Scientist: Which surface does this 90-residue minibinder cover on its target, a transcriptional regulator from Acinetobacter baumannii?

Target: MQQQVSSILSTNLKNQNLDKLKEIYFLHADLKSYYHLIFKAIFEIEKMYPQAYRVVIKYREWLINTILEILLNIKSSVSIEEARLLIYIIDSSIIQSLVNDEIDHREYIWSYFADKIYNI

Starting binder: SDEDEAEELLKRVLRIMIKDADEFIDAILEEMEERGDKNEKFVKELEEFKEKLKKLKKRLDKGEDPEEIIEDLKEIIIELLEALLAARDQ

Backbone model:
Amino acid sequence: MQQQVSSILSTNLKNQNLDKLKEIYFLHADLKSYYHLIFKAIFEIEKMYPQAYRVVIKYREWLINTILEILLNIKSSVSIEEARLLIYIIDSSIIQSLVNDEIDHREYIWSYFADKIYNI
Amino acid sequence: SDEDEAEELLKRVLRIMIKDADEFIDAILEEMEERGDKNEKFVKELEEFKEKLKKLKKRLDKGEDPEEIIEDLKEIIIELLEALLAARDQ
């Protein structure tokens, strides 16, 4: 009874944190997202406004650290590189959406990534 | 409880996005001042965007629907980027 209840509670906490990662993924992996819009513009203006460019990079670092915090709630040992991997998947999903606007691959990409990397 | 956890994460991310956008505008204004760029129309537009962000943060703090806040933030950022590119081409 006690171990079965503990196992259920541990599974629920894992799923809650995986849902947080999924929310971060879909919030950012979008052509209309704040993330895409601000990075699209900064490549056009970085020479003119280097400090504004650094503010945008600071957001990305905040996002990486936030992902790391969530991953540490799921796994006992996580490297910063594993958090960066989700950022690379977000970036790649945006590029895929630019290449093919008729099919939304993001559900499949998220499911594959979650299964292979986070052992869902 | 799970809805509360997801909504709190969304609110946290939104607060950071709004703060980041505000700091982005401040950095542009400071860099314009440092190099003596007097583009008064663009400065006025940037200050107007800062007011929109301030109001958006207040709406979020008052408990308005975070999904409505996200959509309004996207519109502000689109308009800001259009203004930025127009000012660049002057």
């Amino acid at each position: 009874m006690q171990q079965q209840v503990s196992s259920i509670l541990s599974t629920n906490l894992k799923n809650q944190n995986l849902d947080k990662l999924k929310e971060i993924y879909f919030l950012h992996a979008d052509l209309k997202s704040y993330y895409h819009l601000i990075f699209k513009a900064i490549f056009e203006i970085e020479k003119m406004y280097p400090q504004a460019y650094r503010v945008v990079i600071k957001y990305r670092e905040w996002l990486i650290n936030t992902i790391l915090e969530i991953l540490l709630n799921i796994k006992s040992s996580v490297s910063i590189e594993e958090a960066r991997l989700l950022i690379y998947i977000i970036d790649s999903s945006i590029i895929q959406s630019l290449v093919n606007d008729e099919i939304d691959h993001r559900e499949y990409i998220w499911s594959y990534f979650a299964d292979k990397i986070y052992n869902i | 409880s799970d809805e509360d956890e997801a909504e709190e994460l969304l609110k946290r991310v939104l607060r950071i996005m709004i703060k980041d956008a505000d700091e982005f505008i401040d950095a542009i204004l400071e860099e314009m001042e440092e190099r003596g760029d007097k583009n008064e129309k663009f400065v006025k537009e940037l200050e107007e965007f800062k007011e929109k962000l301030k109001k958006l943060k207040k709406r979020l703090d008052k408990g308005e629907d975070p999904e409505e806040i996200i959509e309004d933030l996207k519109e502000i950022i689109i308009e800001l980027l259009e203004a930025l590119l127009a000012a660049r081409d002057q």

Colleague: A mostly helical face, nonpolar and aromatic with charged edges, met by the binder's first and third helices. All structures and binding effects here are computed, not measured. Mutations are the binder's; contact partners are the target's.

Scientist: The first candidate changes aspartate 20 to serine and glutamate 31 to methionine. The aspartate hydrogen-bonds to target Tyr34, the glutamate to the backbone of Gln51 and Ala52.

Colleague: Predicted affinity rises, making this the working design. The serine keeps the Tyr34 bond and adds one through its backbone, while the methionine trades hydrogen bonds for packing along Tyr49, Pro50 and Gln51. Either could be responsible.

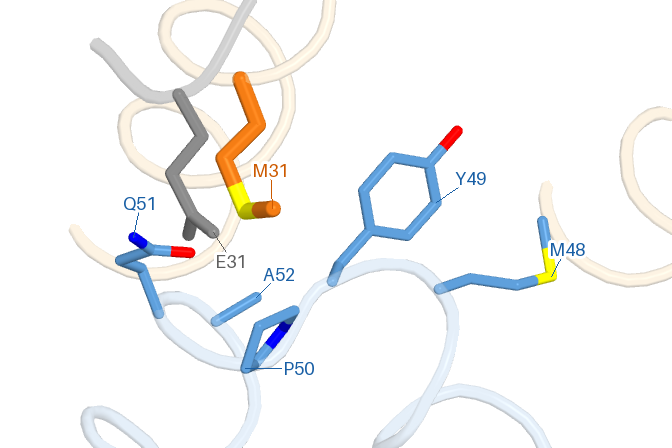
Glutamate 31 to methionine near target Tyr49, Pro50 and Gln51, with the old side chain gray, the new orange and the target blue. Dashes in these pictures mark polar contacts in a single prediction; some don't hold up in repeat predictions, and the text doesn't count them.

Scientist: What about glutamate 5 to aspartate, leucine 10 to aspartate and valine replacing leucine 85? The glutamate pairs with target Lys20; the leucines graze Glu23 and Leu27, and Glu44, respectively.

Colleague: Predicted affinity falls sharply. The Lys20 salt bridge disappears and binder Asp10 sits near target Glu23, so lost attraction and added repulsion probably combine.

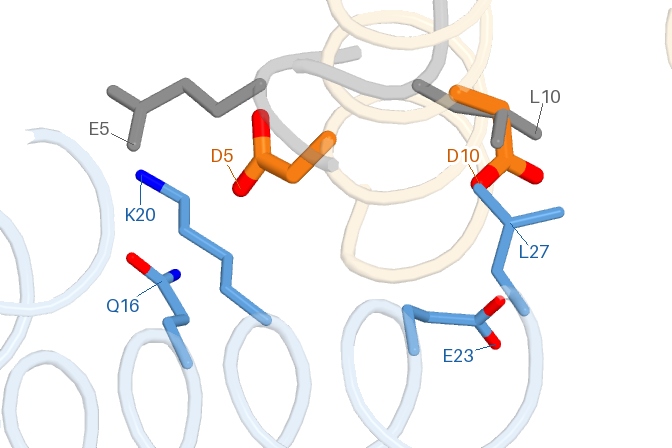
Leucine 10 and glutamate 5 to aspartate, near target Lys20 and Glu23.

Scientist: And alanine 6 to leucine with phenylalanine 24 to methionine? The alanine brushes target Glu23; the ring contacts Leu37, Ile45, Ala52 and Val56.

Colleague: That is predicted to be neutral. The leucine reaches Asp19 and Lys20, perhaps offsetting the methionine's narrower contact with Ala52 and Val55.

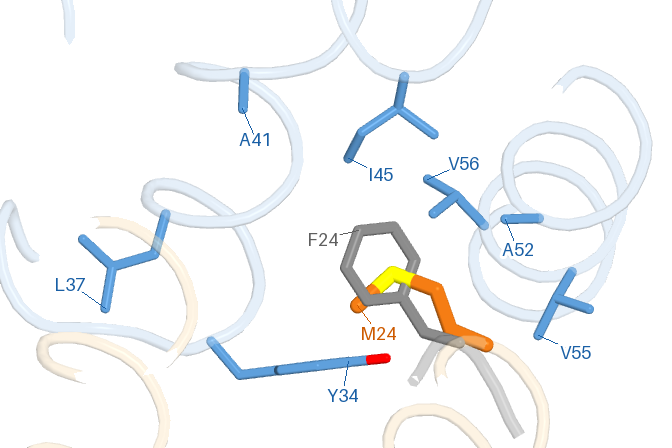
Phenylalanine 24 to methionine among target Ile45, Ala52 and Val55.

Scientist: Take methionine 17 to tyrosine, aspartate 37 to methionine and leucine 84 to asparagine. The methionine meets target Leu27, His28 and Tyr59, the loop aspartate has no lasting partner, and the leucine skims Leu37.

Colleague: The prediction is strongly deleterious, with no reliable binding arrangement. A rigid ring may not fit where methionine bends.

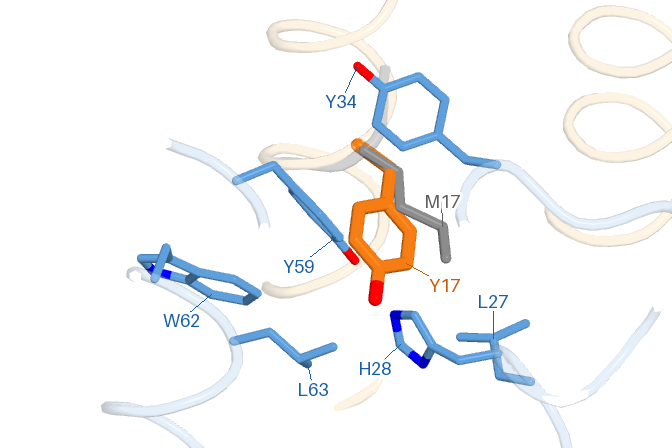
Methionine 17 to tyrosine, overlaid on the earlier pose near target His28 and Tyr59.

Scientist: Suppose we change leucine 10 to valine, isoleucine 28 to tryptophan and methionine 32 to tyrosine. The isoleucine rests on target Tyr49 and Ala52; the others lightly touch Glu23 and Leu27, and Tyr49, respectively.

Colleague: Predicted affinity drops steeply, and the binder's placement becomes uncertain. The added rings might crowd Tyr49.

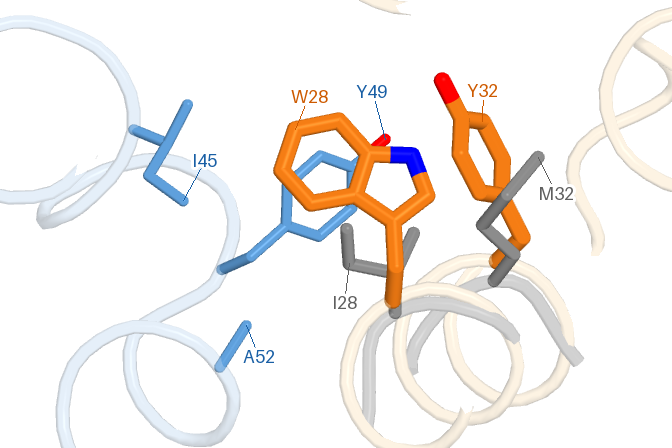
Isoleucine 28 to tryptophan and methionine 32 to tyrosine, overlaid on the earlier pose near target Tyr49.

Scientist: How about leucine 9 to isoleucine and valine 13 to isoleucine? The leucine lies against target Lys20 and Ile24, the valine against Leu27 and Trp62.

Colleague: Predicted affinity holds steady. Binder Ile9 exchanges Ile24 for Ile70, and binder Ile13 picks up Ile24, apparently preserving the nonpolar cover.

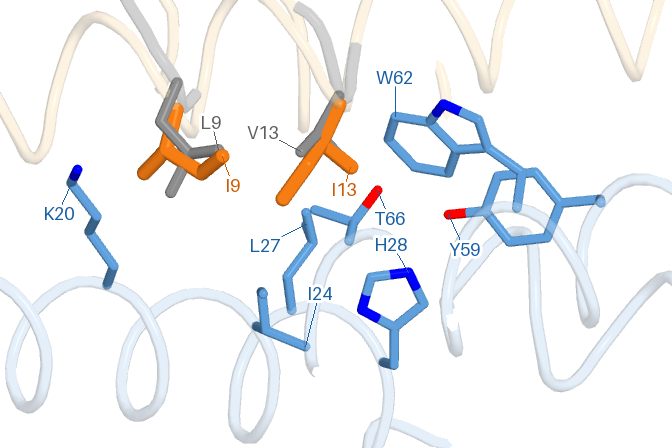
Leucine 9 and valine 13 to isoleucine, around target Ile24.

Scientist: And leucine 9 to arginine, at that same site, with glutamate 23 to methionine, which touches target Val55?

Colleague: That is predicted to be very deleterious, and no convincing pose emerges. Arginine plausibly suffers between positive Lys20 and nonpolar Ile24.

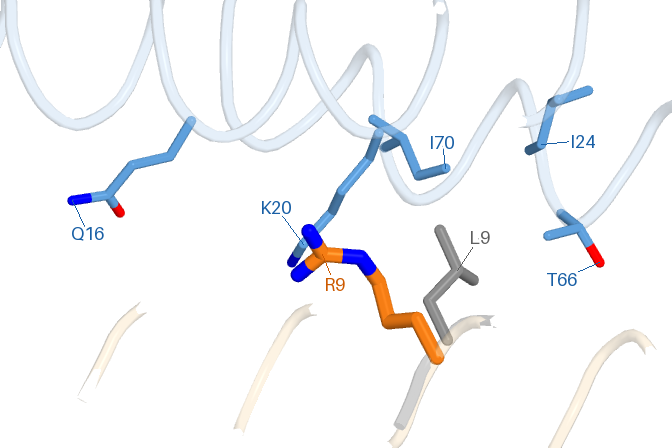
Leucine 9 to arginine, overlaid on the earlier pose near target Lys20 and Ile24.

Scientist: What of alanine 21 to proline and isoleucine 28 to arginine? The alanine contacts target Tyr34, the isoleucine Tyr49 and Ala52.

Colleague: Predicted affinity plunges, leaving the pose unresolved. Proline could disrupt the first helix, and arginine may suit that nonpolar spot poorly.

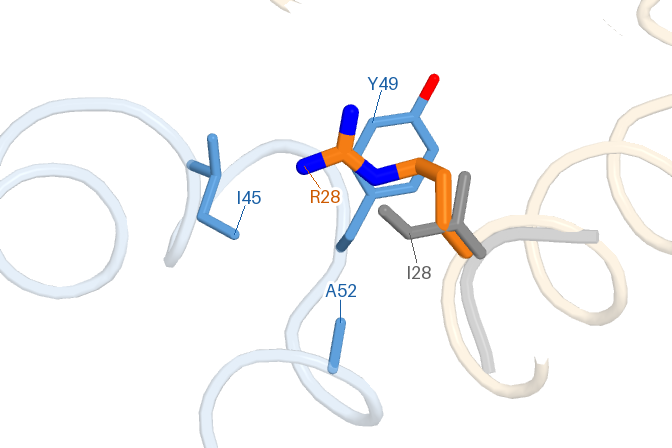
Isoleucine 28 to arginine, overlaid on the earlier pose near target Tyr49 and Ala52.

Scientist: Consider leucine 10 to isoleucine, serine 20 to phenylalanine and glutamate 23 to aspartate. They currently graze target Glu23 and Leu27, bond to Tyr34, and touch Val55, respectively.

Colleague: Predicted affinity falls. The isoleucine and aspartate keep those neighbors, but the phenylalanine lies on Val55, Lys58 and Tyr59. Losing the Tyr34 hydrogen bonds is a likely cost.

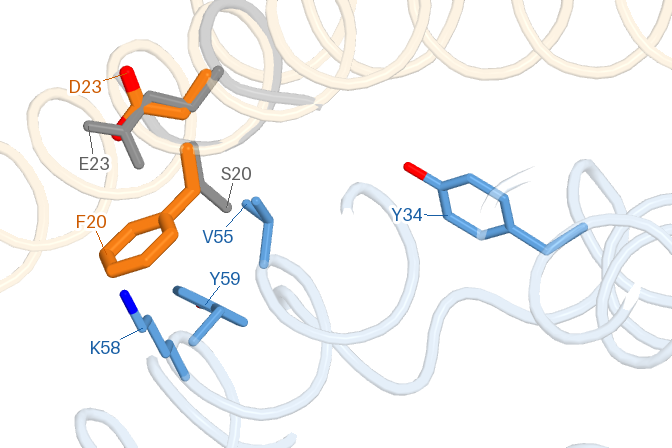
Serine 20 to phenylalanine and glutamate 23 to aspartate, near target Tyr34 and Val55.

Scientist: Then isoleucine 16 to leucine, glutamate 23 to isoleucine and phenylalanine 24 to tryptophan? The isoleucine meets target Tyr59 and Trp62, the glutamate Val55, and the ring the hollow around Ile45 and Val56.

Colleague: The predicted loss is large, with no dependable pose. Tryptophan may overfill the hollow, though it isn't tested alone.

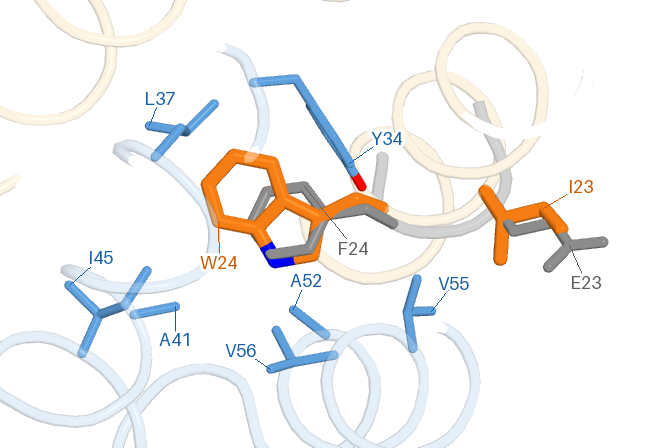
Phenylalanine 24 to tryptophan and glutamate 23 to isoleucine, overlaid on the earlier pose near target Ile45 and Val55.

Scientist: How do leucine 10 to arginine, isoleucine 70 to threonine and lysine 74 to alanine fare? The leucine grazes target Glu23 and Leu27, the isoleucine contacts Leu27, and the lysine pairs with Asp30 beside Lys32.

Colleague: They are predicted to be beneficial and enter the working design. The arginine lies along Leu27 and forms a salt bridge with Glu23, the threonine only brushes Leu27, and the alanine keeps Lys32 but loses Asp30. Charge matching at position 10 fits the earlier aspartate result, though nothing isolates it.

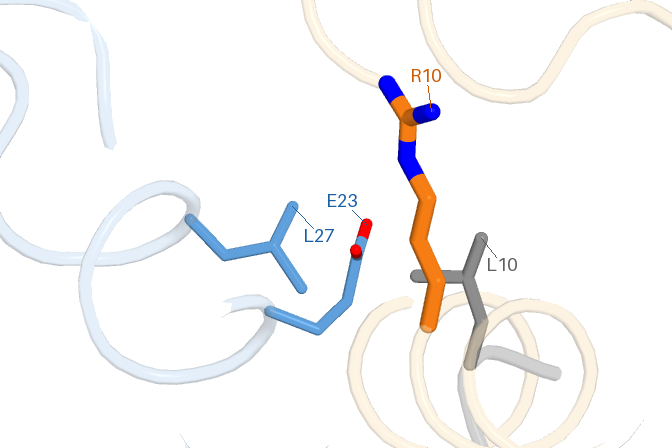
Leucine 10 to arginine beside target Glu23 and Leu27.

Scientist: What about valine 13 to isoleucine, methionine 17 to glutamine and methionine 31 to glutamate? The valine touches target Leu27 and Trp62; the methionines cover His28, Tyr34 and Tyr59, and Tyr49 through Gln51.

Colleague: The prediction is neutral. The isoleucine adds His28, the glutamine hydrogen-bonds to Tyr59, and the glutamate regains its backbone bonds. Polar contacts seem able to substitute here.

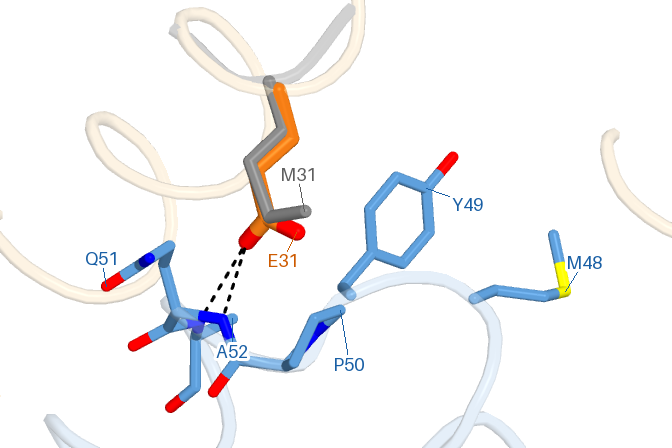
Methionine 31 to glutamate near target Gln51 and Ala52.

Scientist: And alanine 21 to histidine with isoleucine 78 to glutamate? The alanine skims target Tyr34, and the isoleucine rests on Leu37.

Colleague: Predicted affinity falls a long way. Neither replacement holds a contact, and binder Ser20 loses Tyr34. Charge beside Leu37 or bulk beside Tyr34 could explain it.

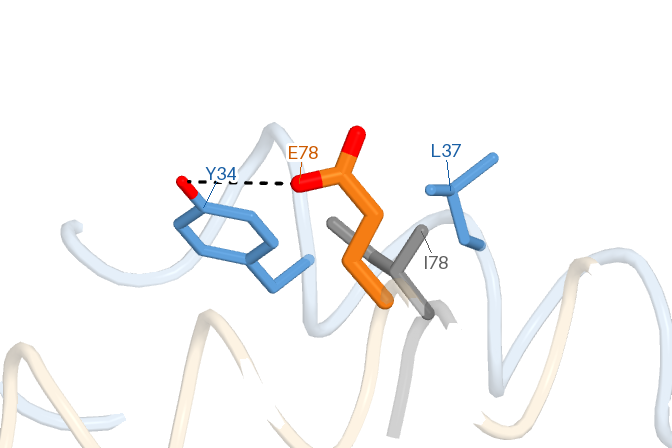
Isoleucine 78 to glutamate near target Tyr34 and Leu37.

Scientist: Take serine 20 to aspartate, arginine 35 to glutamine and leucine 73 to lysine. The serine bonds to target Tyr34, the arginine to Met48's backbone, and the leucine brushes Tyr34.

Colleague: This is predicted to be strongly deleterious, without a trustworthy pose. The starting binder accommodates that aspartate, so the other mutations, or the combination, may be responsible.

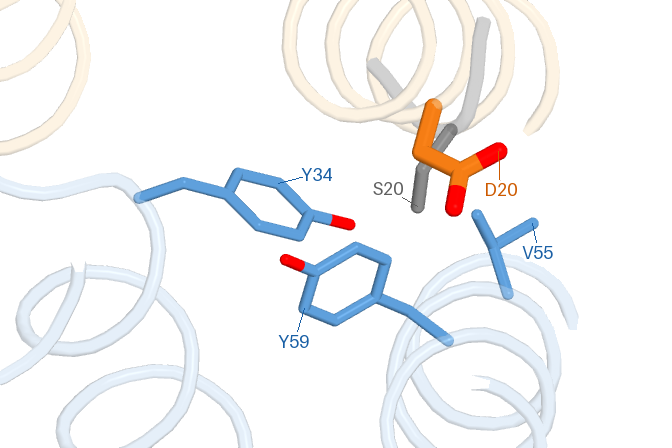
Serine 20 to aspartate, overlaid on the earlier pose near target Tyr34.

Scientist: Suppose we change aspartate 2 to glycine, isoleucine 16 to alanine and phenylalanine 24 to methionine. They bond to target Gln16, touch Tyr59 and Trp62, and contact Ile38, Ile45, Ala52 and Val56, respectively.

Colleague: Predicted affinity is essentially unchanged. The glycine loses the bond, but the alanine keeps both aromatic partners and the methionine all but Ile45, which apparently suffices.

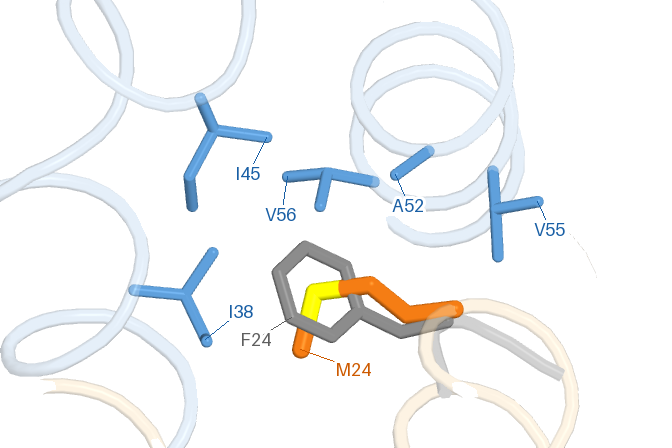
Phenylalanine 24 to methionine among target Ile38, Ala52 and Val56.

Scientist: What of glutamate 5 to aspartate, leucine 9 to glutamine and methionine 17 to lysine? The first two engage target Lys20, the leucine also Ile24, and the methionine His28, Tyr34 and Tyr59.

Colleague: Predicted affinity falls heavily, and the binder shifts. Positions 5 and 9 lose steady contact while the lysine moves to Met48 and Tyr49, suggesting the original surface rejects so much polarity.

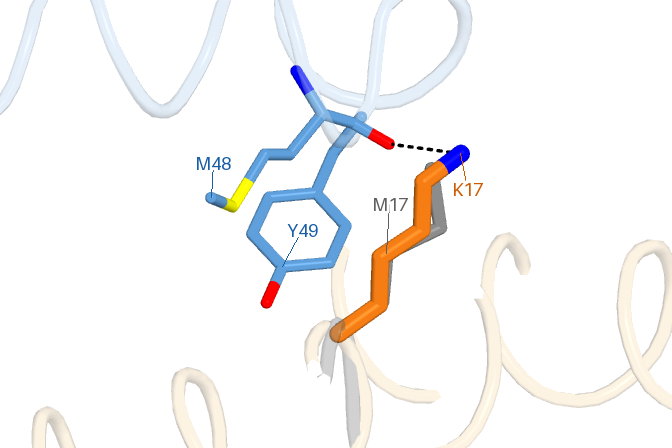
Methionine 17 to lysine near target Met48 and Tyr49, with the old binder overlaid on the new pose.

Scientist: And serine 20 to aspartate with arginine 88 to asparagine? The serine bonds to target Tyr34; the arginine pairs with Glu44 and touches Met48.

Colleague: The prediction is severely deleterious. In a different pose, the aspartate has no stable partner and the asparagine meets Gln4. Losing the Glu44 salt bridge may unseat the third helix, though the aspartate could contribute.

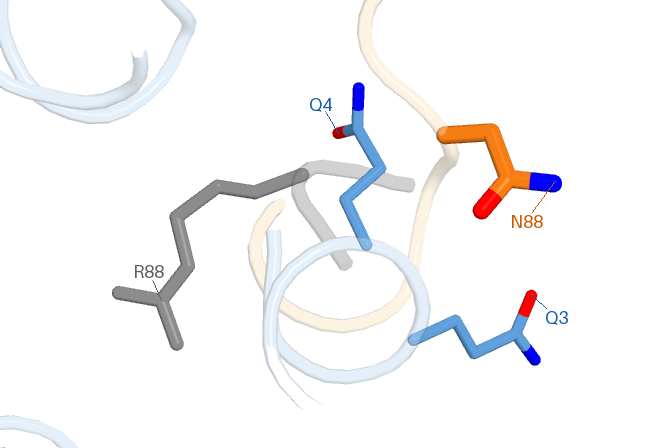
Arginine 88 to asparagine near target Gln3 and Gln4, with the old binder overlaid on the new pose.

Scientist: Which design is best overall?

Colleague: The one carrying binder Arg10, Ser20, Met31, Thr70 and Ala74. Its predicted affinity is far above the start's, with a confidently modelled interface.

Final binder: SDEDEAEELRKRVLRIMIKSADEFIDAILEMMEERGDKNEKFVKELEEFKEKLKKLKKRLDKGEDPEEITEDLAEIIIELLEALLAARDQ

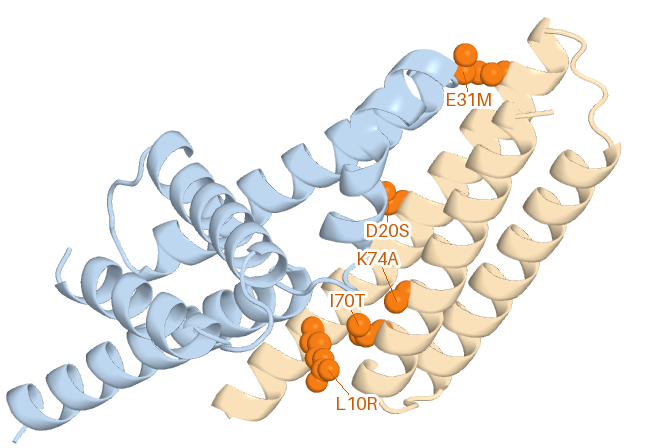
The final complex, target pale blue and binder pale orange, with mutated side chains as orange spheres.

Scientist: So what does this target want?

Colleague: The predictions favor moderate-sized nonpolar side chains at binder positions 9, 13, 24, 28 and 78, covering the target from Ile24 and Trp62 to Leu37 and Tyr49. They favor a small hydrogen-bonding residue at 20 for Tyr34, methionine or glutamine at 17, and methionine or glutamate at 31. At the edges, binder Glu5, Arg10 and Arg88 match target Lys20, Glu23 and Glu44.

They disfavor big rings at 17, 20, 24 and 28, charge at 9, 17, 28 and 78, an acid at 10, and proline within the first helix. Because the mutations come in groups, each single-position preference remains an inference.